# Which mutations help a nanobody against 60S ribosomal protein L27?

The target is 60S ribosomal protein L27.

Target sequence: MKFLKTGKVVLLLGGRYAGKKAVIIKPHDDGTEGRAYGHALVCGLSKEPRKVTKRLGVKKLAKRSSLKAFVKVVNYQHLMPTRYSLTEVNLKSLVTPELLQNKDAKIAFRKEAKKLLEAKFKTGGNKWFFSKLRF

Starting nanobody (numbered straight along the chain, not by an antibody scheme): QVQLVEYGGGSVQAGGYLRLSCVASGSGFRLDAGGWYRQAPGKERELVASIENGGGTFYADSVKGRFTISRDNAKNTVYLQMNSLKPEDTAVYYCAALLLRRGLPSYWGQGTQVTVSS

The predicted pose of the binder on its target:
């Protein structure tokens, strides 16, 4: 419970997205039916956007702002919380009962999440969340 | 081969202090992020503190103000300074790290026992 709240930015420690940044949509500190352990629904960036500047034309801005999102249920033991939060993007409103049961629901979620996250990125806020790994 | 090794555990009386270190051995990587977790008997492993590549830190409420996480990138080492220790801090402390290299995985140490007696 405690520090894993909706909007907290985390690093994933395992799985296909290890090292990727995500934001908590729904924490479940006491588990749920079928998942007795602490876990959270997270939305993260599988592909980060490119650097942008104020002088970019409309087409270049749109292209460089493009990102890919993922949605996943992750055990708390595989999440590393950070000091950062992303509370200004209402990803929770995109969650439906079918999200984890239906491939089309996941596709729809990712499509809408991408739009919201790209819009946030273009404001220049939350730079750490959108940054790529350094190397 | 990369390994994380924790040092600095031991027994101390309440009100005392300990400094843990977590050393990433090997080559061909850079420390991206590190953290300390703990597991008391019969409890789930929980986060204690984390530090990301920009130096930003995060602390569990139970340790905030008493524990300080830091890092030394030249030594690929993460530290946990634990002050004002309480019996409730008794646990096995594990280091976790994201180490940037090909195949970018997370790593866990084997754990070090911290025991705080009243």
């Amino acid at each position: 419970m405690k520090f894993l709240k909706t909007g907290k930015v985390v690093l994933l420690l395992g799985g296909r997205y290890a090292g990727k940044k995500a934001v908590i949509i729904k924490p479940h500190d006491d588990g749920t039916e079928g998942r007795a352990y602490g876990h959270a629904l997270v939305c993260g960036l599988s592909k980060e956007p490119r650097k942008v500047t104020k002088r970019l034309g409309v087409k270049k801005l749109a292209k460089r702002s493009s990102l890919k999102a993922f949605v996943k249920v992750v055990n708390y033991q595989h999440l590393m919380p950070t000091r950062y939060s992303l509370t200004e993007v209402n990803l929770k409103s995109l969650v439906t009962p079918e999200l984890l049961q239906n491939k089309d629901a996941k596709i729809a979620f990712r499509k809408e999440a991408k739009k919201l996250l790209e819009a946030k990125f273009k404001t220049g806020g939350n730079k750490w969340f959108f940054s790529k790994l350094r190397f | 081969q990369v390994q994380l090794v924790e040092y600095g555990g031991g027994s101390v009386q309440a009100g005392g202090y300990l400094r843990l270190s977590c050393v990433a051995s090997g080559s061909g990587f850079r420390l991206d992020a590190g953290g300390w977790y703990r597991q008391a008997p019969g409890k789930e492993r929980e986060l204690v503190a984390s530090i990301e590549n920009g130096g930003g830190t995060f602390y569990a409420d139970s340790v905030k103000g008493r524990f300080t996480i830091s890092r030394d990138n030249a030594k690929n080492t993460v530290y946990l300074q634990m002050n004002s220790l309480k019996p409730e801090d008794t646990a096995v402390y594990y280091c976790a790290a994201l180490l940037l290299r090909r195949g970018l995985p997370s790593y866990w140490g084997q754990g070090t026992q911290v025991t705080v007696s009243s």

Every structure and outcome below is a structure model's prediction, and none has been tested in the lab.

## 1. F58R

The first mutant changed Phe58, in the nanobody's CDR2, to arginine. This is predicted to be severely damaging, so the starting design stayed the working design. Phe58 had packed against the target's Phe3, Lys8, Pro81, Thr82 and Arg83. With arginine there, the model could no longer dock the nanobody with confidence. A likely reason is charge: the new side chain is positive, and so are Lys8 and Arg83 nearby.

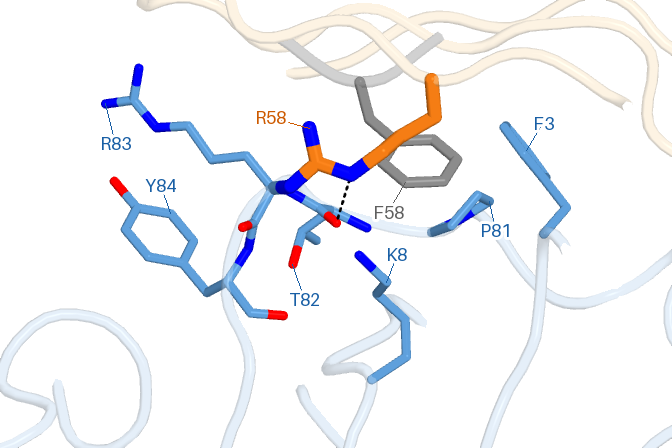
Close-up of F58R near target residues Phe3, Lys8, Pro81, Thr82, Arg83 and Tyr84, with the old side chain gray, the new one orange and the target blue. Each close-up shows one of several predicted models, with close polar atoms joined by dashes; the text counts only contacts that most of the models share.

## 2. S106I

Ser106, in CDR3, became isoleucine. The mutation is predicted to impair binding badly, and the working design was unchanged. The serine side chain had hydrogen-bonded to the backbone of the target's Leu13 while also resting against that residue. Isoleucine cannot form a side-chain hydrogen bond, which probably matters here, since the predicted complex lost its confident placement altogether.

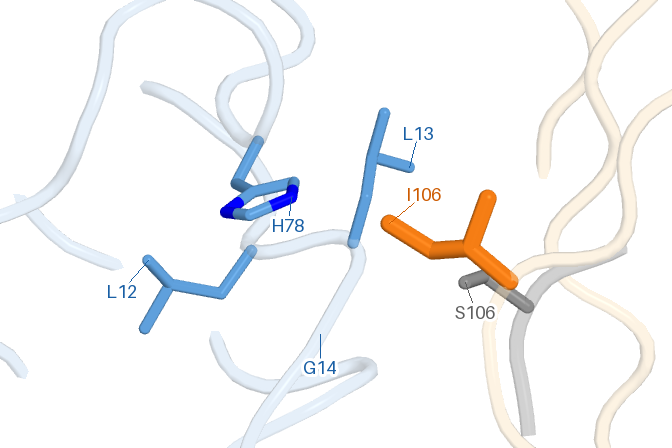
S106I laid onto the earlier design's pose, near target residues Leu12, Leu13, Gly14 and His78.

## 3. G35D and L104F

This mutant combined G35D in CDR1 with L104F in CDR3. Together they are predicted to be strongly damaging, and neither was kept. Gly35 had only grazed the target's Met80, and Leu104 had no lasting contact with the target. The pair left no reliable docked model. One plausible problem is the aspartate, which puts a charge beside the greasy Met80, but the two mutations were not tested apart.

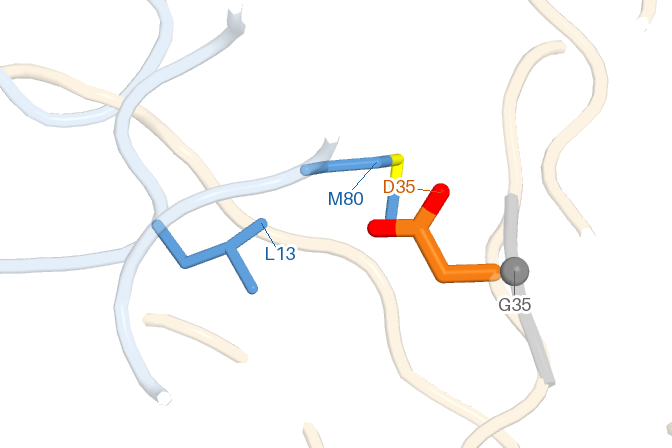
G35D laid onto the earlier design's pose, near target residues Leu13 and Met80.

## 4. L98Y and L100I

Two CDR3 leucines changed at once, Leu98 to tyrosine and Leu100 to isoleucine. Binding is predicted to be impaired by a large margin, so the working design stayed put. Leu98 had sat against the target's Leu11, Leu13 and Gly19, and Leu100 against Leu133, Arg134 and Phe135. Neither set of contacts could be trusted in the mutant's model. Tyrosine's polar hydroxyl may suit the leucine-lined site poorly, though the L100I change could equally be at fault.

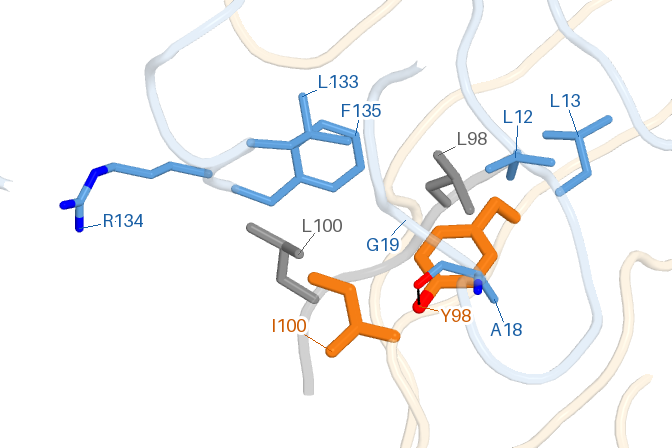
Close-up of L98Y and L100I near target residues Leu12, Leu13, Ala18, Gly19, Leu133, Arg134 and Phe135.

## 5. E52D and L104I

Here Glu52 in CDR2 was shortened to aspartate, and Leu104 in CDR3 became isoleucine. The pair is predicted to improve binding, and this mutant became the working design. Glu52 had hydrogen-bonded to and packed against the target's Tyr84 and Trp128; Asp52 kept only the packing on Trp128. Residue 104 had no steady target contact before or after. Elsewhere, the nanobody's Arg30 gained a hydrogen bond to the backbone of the target's Arg134. With more contacts lost than gained at position 52, the contacts do not really explain the improvement, nor which mutation deserves the credit.

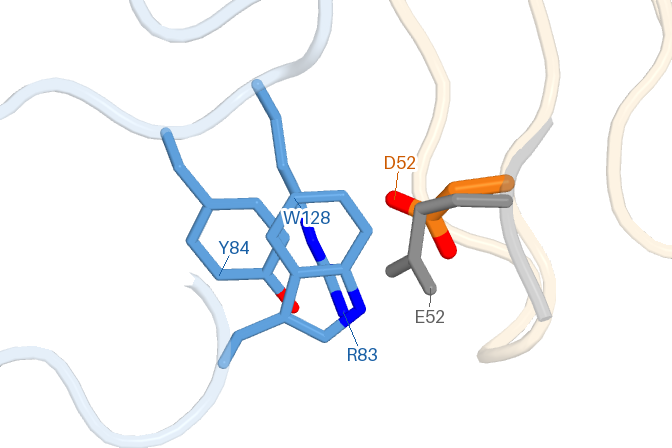
Close-up of E52D near target residues Arg83, Tyr84 and Trp128.

## 6. N53D

Asn53, next door in CDR2, became aspartate. The mutation is predicted to be tolerated, with no real change in binding, and it was not carried forward. Asp53 kept the hydrogen bond to the target's Trp128 that asparagine had made. Its neighbor Asp52 gave up its packing on Trp128 and formed a salt bridge with the target's Arg83. The likeliest reading is an even trade, one contact for another.

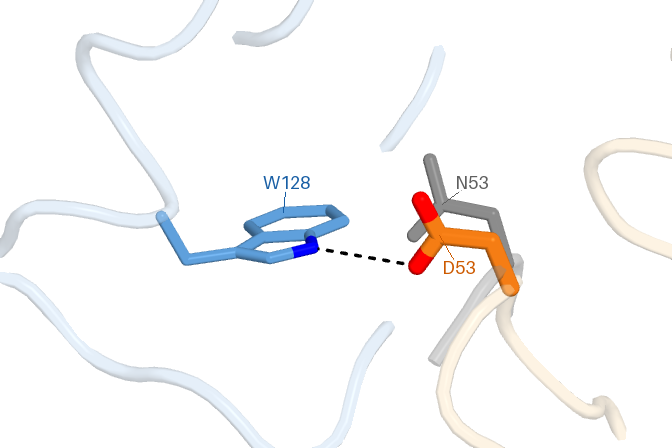
Close-up of N53D near target residue Trp128.

## 7. N53F and L100V

This mutant placed phenylalanine at position 53 and valine at position 100. It is predicted to impair binding, plainly but not drastically, and the working design stood. Phe53 exchanged the hydrogen bond to the target's Trp128 for packing on Arg134. Val100 held on to Phe135 but lost Leu133, which fits its smaller side chain. Arg30 also moved onto Phe135. How much each mutation contributed cannot be told from this pair.

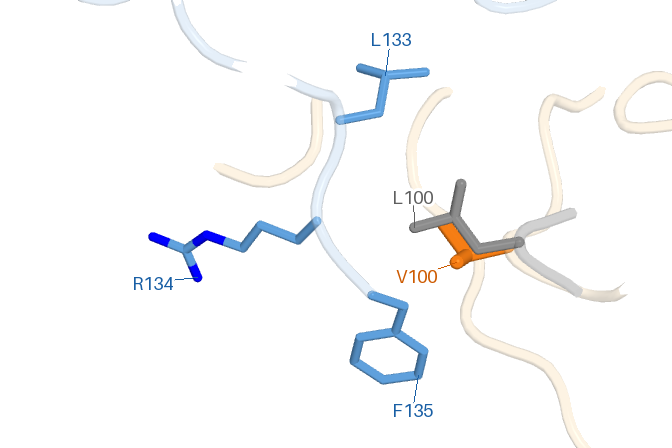
Close-up of L100V near target residues Leu133, Arg134 and Phe135.

## 8. R30K

Arg30, in CDR1, was replaced by lysine. No meaningful difference in binding is predicted, so the mutation counts as tolerated, and the working design kept its arginine. The arginine's hydrogen bond to the backbone of the target's Arg134 disappeared, while Lys30 packed against Phe135 instead. Both side chains are long and positively charged, which may be why the swap cost so little.

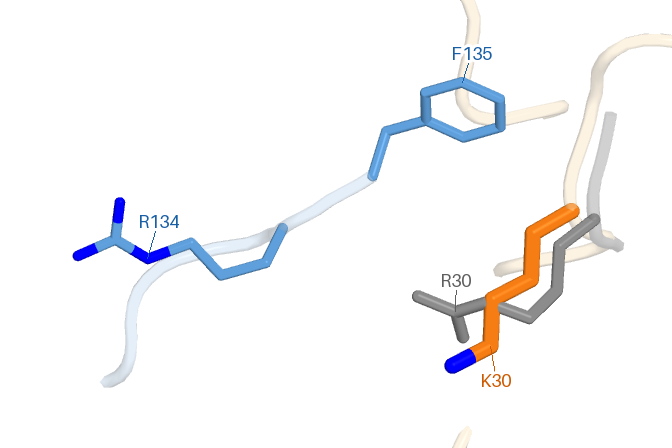
Close-up of R30K near target residues Arg134 and Phe135.

## 9. L100R and S106Y

Two CDR3 positions changed together, Leu100 to arginine and Ser106 to tyrosine. The combination is predicted to be highly damaging and was dropped. Leu100 had packed on the target's Leu133 and Phe135, while Ser106 had held the backbone of Leu13. After the change, the model gave no dependable arrangement of the two proteins. A positive charge replacing a greasy side chain close to the target's Arg134 is a reasonable suspect, but S106Y may have done harm as well.

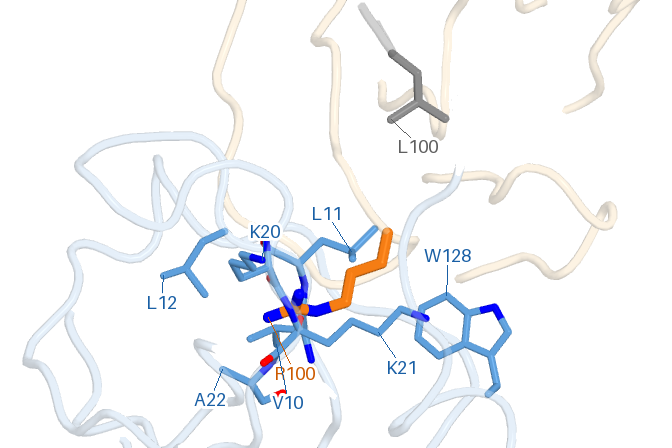
L100R laid onto the earlier design's pose, near target residues Val10, Leu11, Leu12, Lys20, Lys21, Ala22 and Trp128.

## 10. N53D and F58V

N53D returned, this time alongside F58V, also in CDR2. The double mutant is predicted to be advantageous and became the working design. Val58 still packed on the target's Phe3, Pro81 and Thr82, giving up only Lys8. Asp52 again paired with Arg83 and left Trp128, which residue 53 now scarcely reached; Leu100 also lost Phe135. N53D alone had made no difference on this same background, so the gain depends on F58V, either by itself or in combination. Perhaps the smaller valine simply fits better, because the contact list itself got shorter.

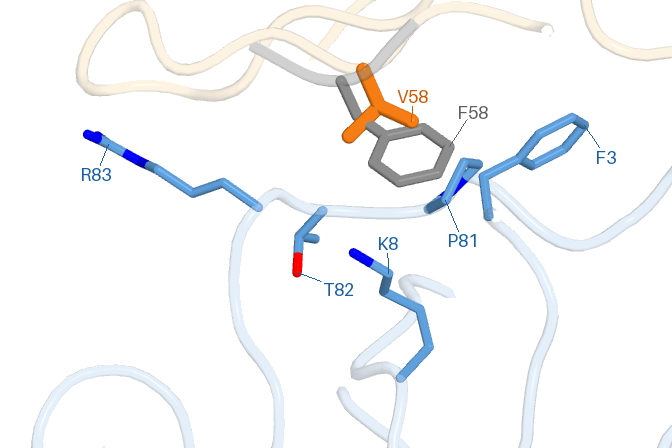
Close-up of F58V near target residues Phe3, Lys8, Pro81, Thr82 and Arg83.

## 11. L98F

Leu98, in CDR3, became phenylalanine. This single mutation is predicted to improve binding, and it was carried forward. Leucine had touched the target's Leu11, Leu13 and Gly19. Phenylalanine kept all three and added Leu12, Met80 and Leu133, while Leu100 packed on Arg134 and Phe135 once more. The larger aromatic side chain probably fills more of this greasy site.

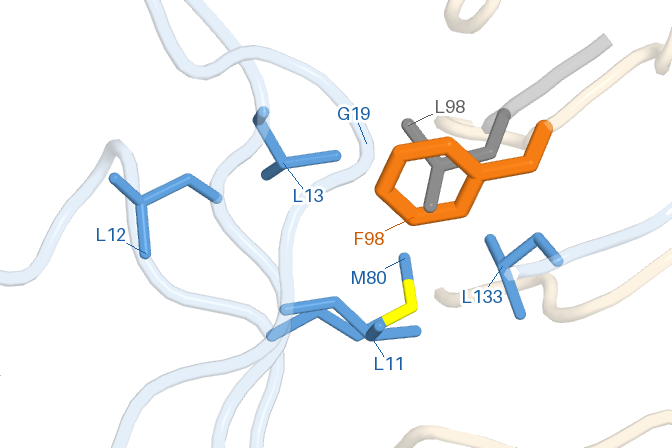
Close-up of L98F near target residues Leu11, Leu12, Leu13, Gly19, Met80 and Leu133.

## 12. R30K

The lysine swap at Arg30 was tried again on the new background. It is once more predicted to be tolerated, leaving binding about where it was, and the working design did not change. As before, the hydrogen bond to the backbone of the target's Arg134 gave way to packing on Phe135. The positive charge common to both residues remains a sensible explanation.

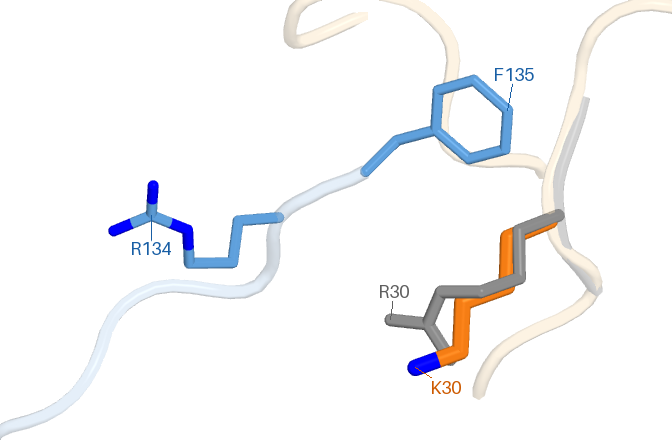
Close-up of R30K on the later background, near target residues Arg134 and Phe135.

## 13. V58L

Val58 was enlarged to leucine. The mutation is predicted to impair binding, and valine stayed. Leu58 still packed on the target's Pro81 and Thr82 but lost Phe3. Both side chains are greasy, so the difference probably lies in size and shape rather than polarity.

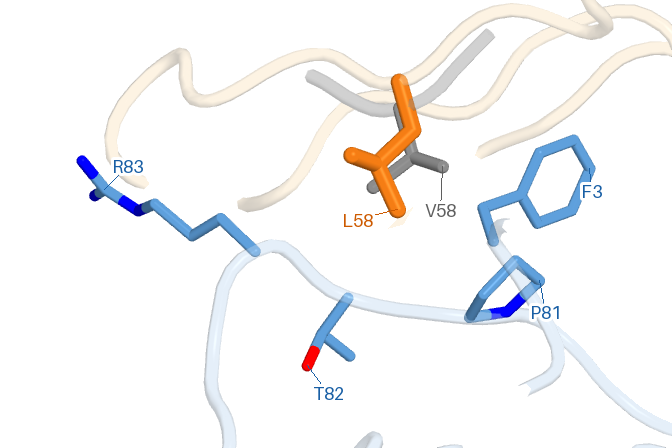
Close-up of V58L near target residues Phe3, Pro81, Thr82 and Arg83.

## 14. G55N and G56L

Two neighboring CDR2 glycines were replaced, Gly55 by asparagine and Gly56 by leucine. Together these are predicted to be severely damaging, and both glycines were retained. Each had made only a glancing contact with the target's Arg83, yet the mutant could not be docked convincingly. The added bulk may not fit so close to the target, though the pair does not show which position is the more sensitive.

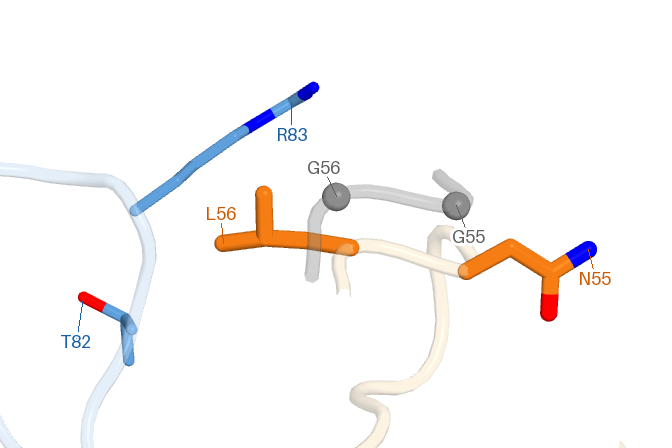
Close-up of G56L and G55N near target residues Thr82 and Arg83.

## 15. G55D and G56Y

The same glycines were changed again, to aspartate and tyrosine. The result is predicted to be heavily damaging, and the working design held. This time the docked model could be read. Tyr56 packed on the target's Thr82 and Arg83, while Asp55 made little contact. In exchange, Arg30 lost its hydrogen bond to the backbone of Arg134, Ser50 lost its own to the backbone of Pro81, and Val58 came away from Thr82. The bulky new side chains may have shifted the loop off its better contacts.

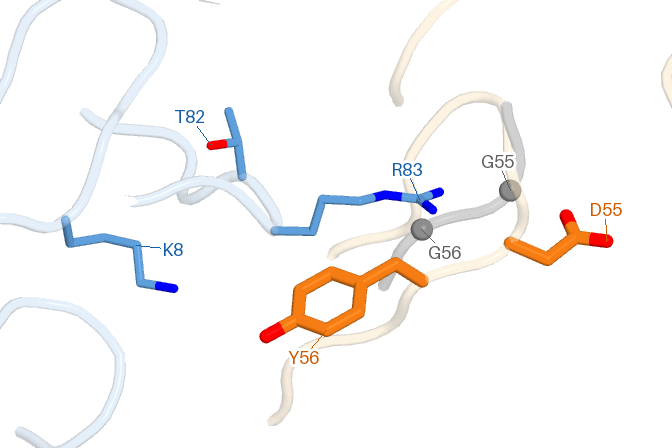
Close-up of G56Y and G55D near target residues Lys8, Thr82 and Arg83.

## 16. D32P and F98L

The last mutant joined D32P in CDR1 with F98L, which restored the original leucine in CDR3. Binding is predicted to be drastically impaired, and neither mutation was kept. Asp32 had barely met the target's Leu133, whereas Phe98 had packed on six target residues. No trustworthy docked model remained. Leu98 had been acceptable on this same background before mutant 11, so D32P is the likelier cause of the collapse, perhaps because proline stiffens the loop.

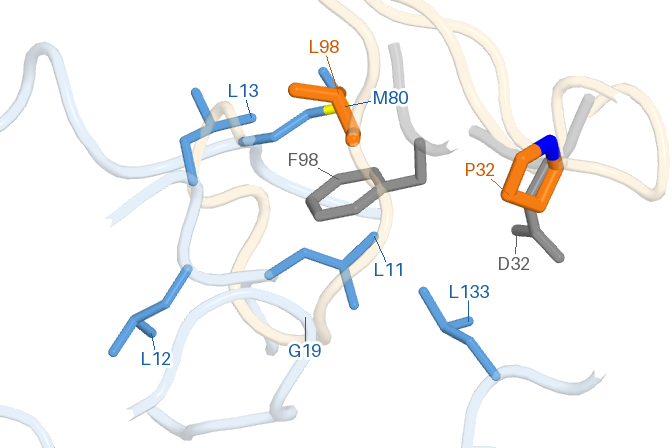
F98L and D32P laid onto the earlier design's pose, near target residues Leu11, Leu12, Leu13, Gly19, Met80 and Leu133.

## The best design

The best design is the one from mutant 11, carrying E52D, N53D, F58V, L98F and L104I. It is predicted to bind far better than the starting nanobody.

Final nanobody: QVQLVEYGGGSVQAGGYLRLSCVASGSGFRLDAGGWYRQAPGKERELVASIDDGGGTVYADSVKGRFTISRDNAKNTVYLQMNSLKPEDTAVYYCAAFLLRRGIPSYWGQGTQVTVSS

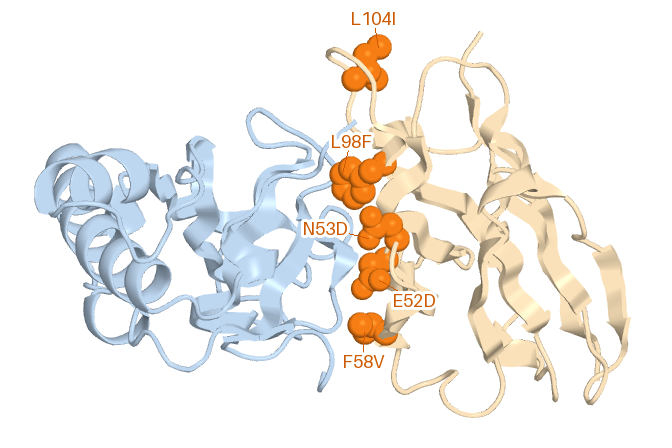
The whole final complex, with the target pale blue, the nanobody pale orange and the side chains that differ from the start shown as orange spheres.

## What this target wants from a binder

The predictions favor a greasy CDR3 core. Position 98 sits among the target's Leu11, Leu12, Leu13, Met80 and Leu133, where phenylalanine did better than leucine; tyrosine failed, but only alongside L100I. At position 100, leucine facing Leu133 and Phe135 is the safe choice. Isoleucine, valine and arginine all appeared in mutants that did worse, though always with a second mutation.

Position 106 favors a small side chain that can hydrogen-bond to the backbone of the target's Leu13. Serine does this, and isoleucine alone was enough to ruin the prediction.

In CDR2, position 58 favors a compact greasy residue against Phe3, Pro81 and Thr82. Valine is preferred to leucine, and arginine is best avoided beside Lys8 and Arg83. Acidic residues at 52 and 53 suit the positive Arg83, with Asp52 making the salt bridge. That support is softer, since N53D alone was neutral and E52D was only tested with L104I.

Position 30 accepts either arginine or lysine. Finally, the predictions favor leaving Gly35, Gly55, Gly56 and Asp32 alone: every mutant that changed them fared far worse, even though these residues hardly touch the target in the working design. Because those mutations all came in pairs, that is a caution rather than a proven rule for each position.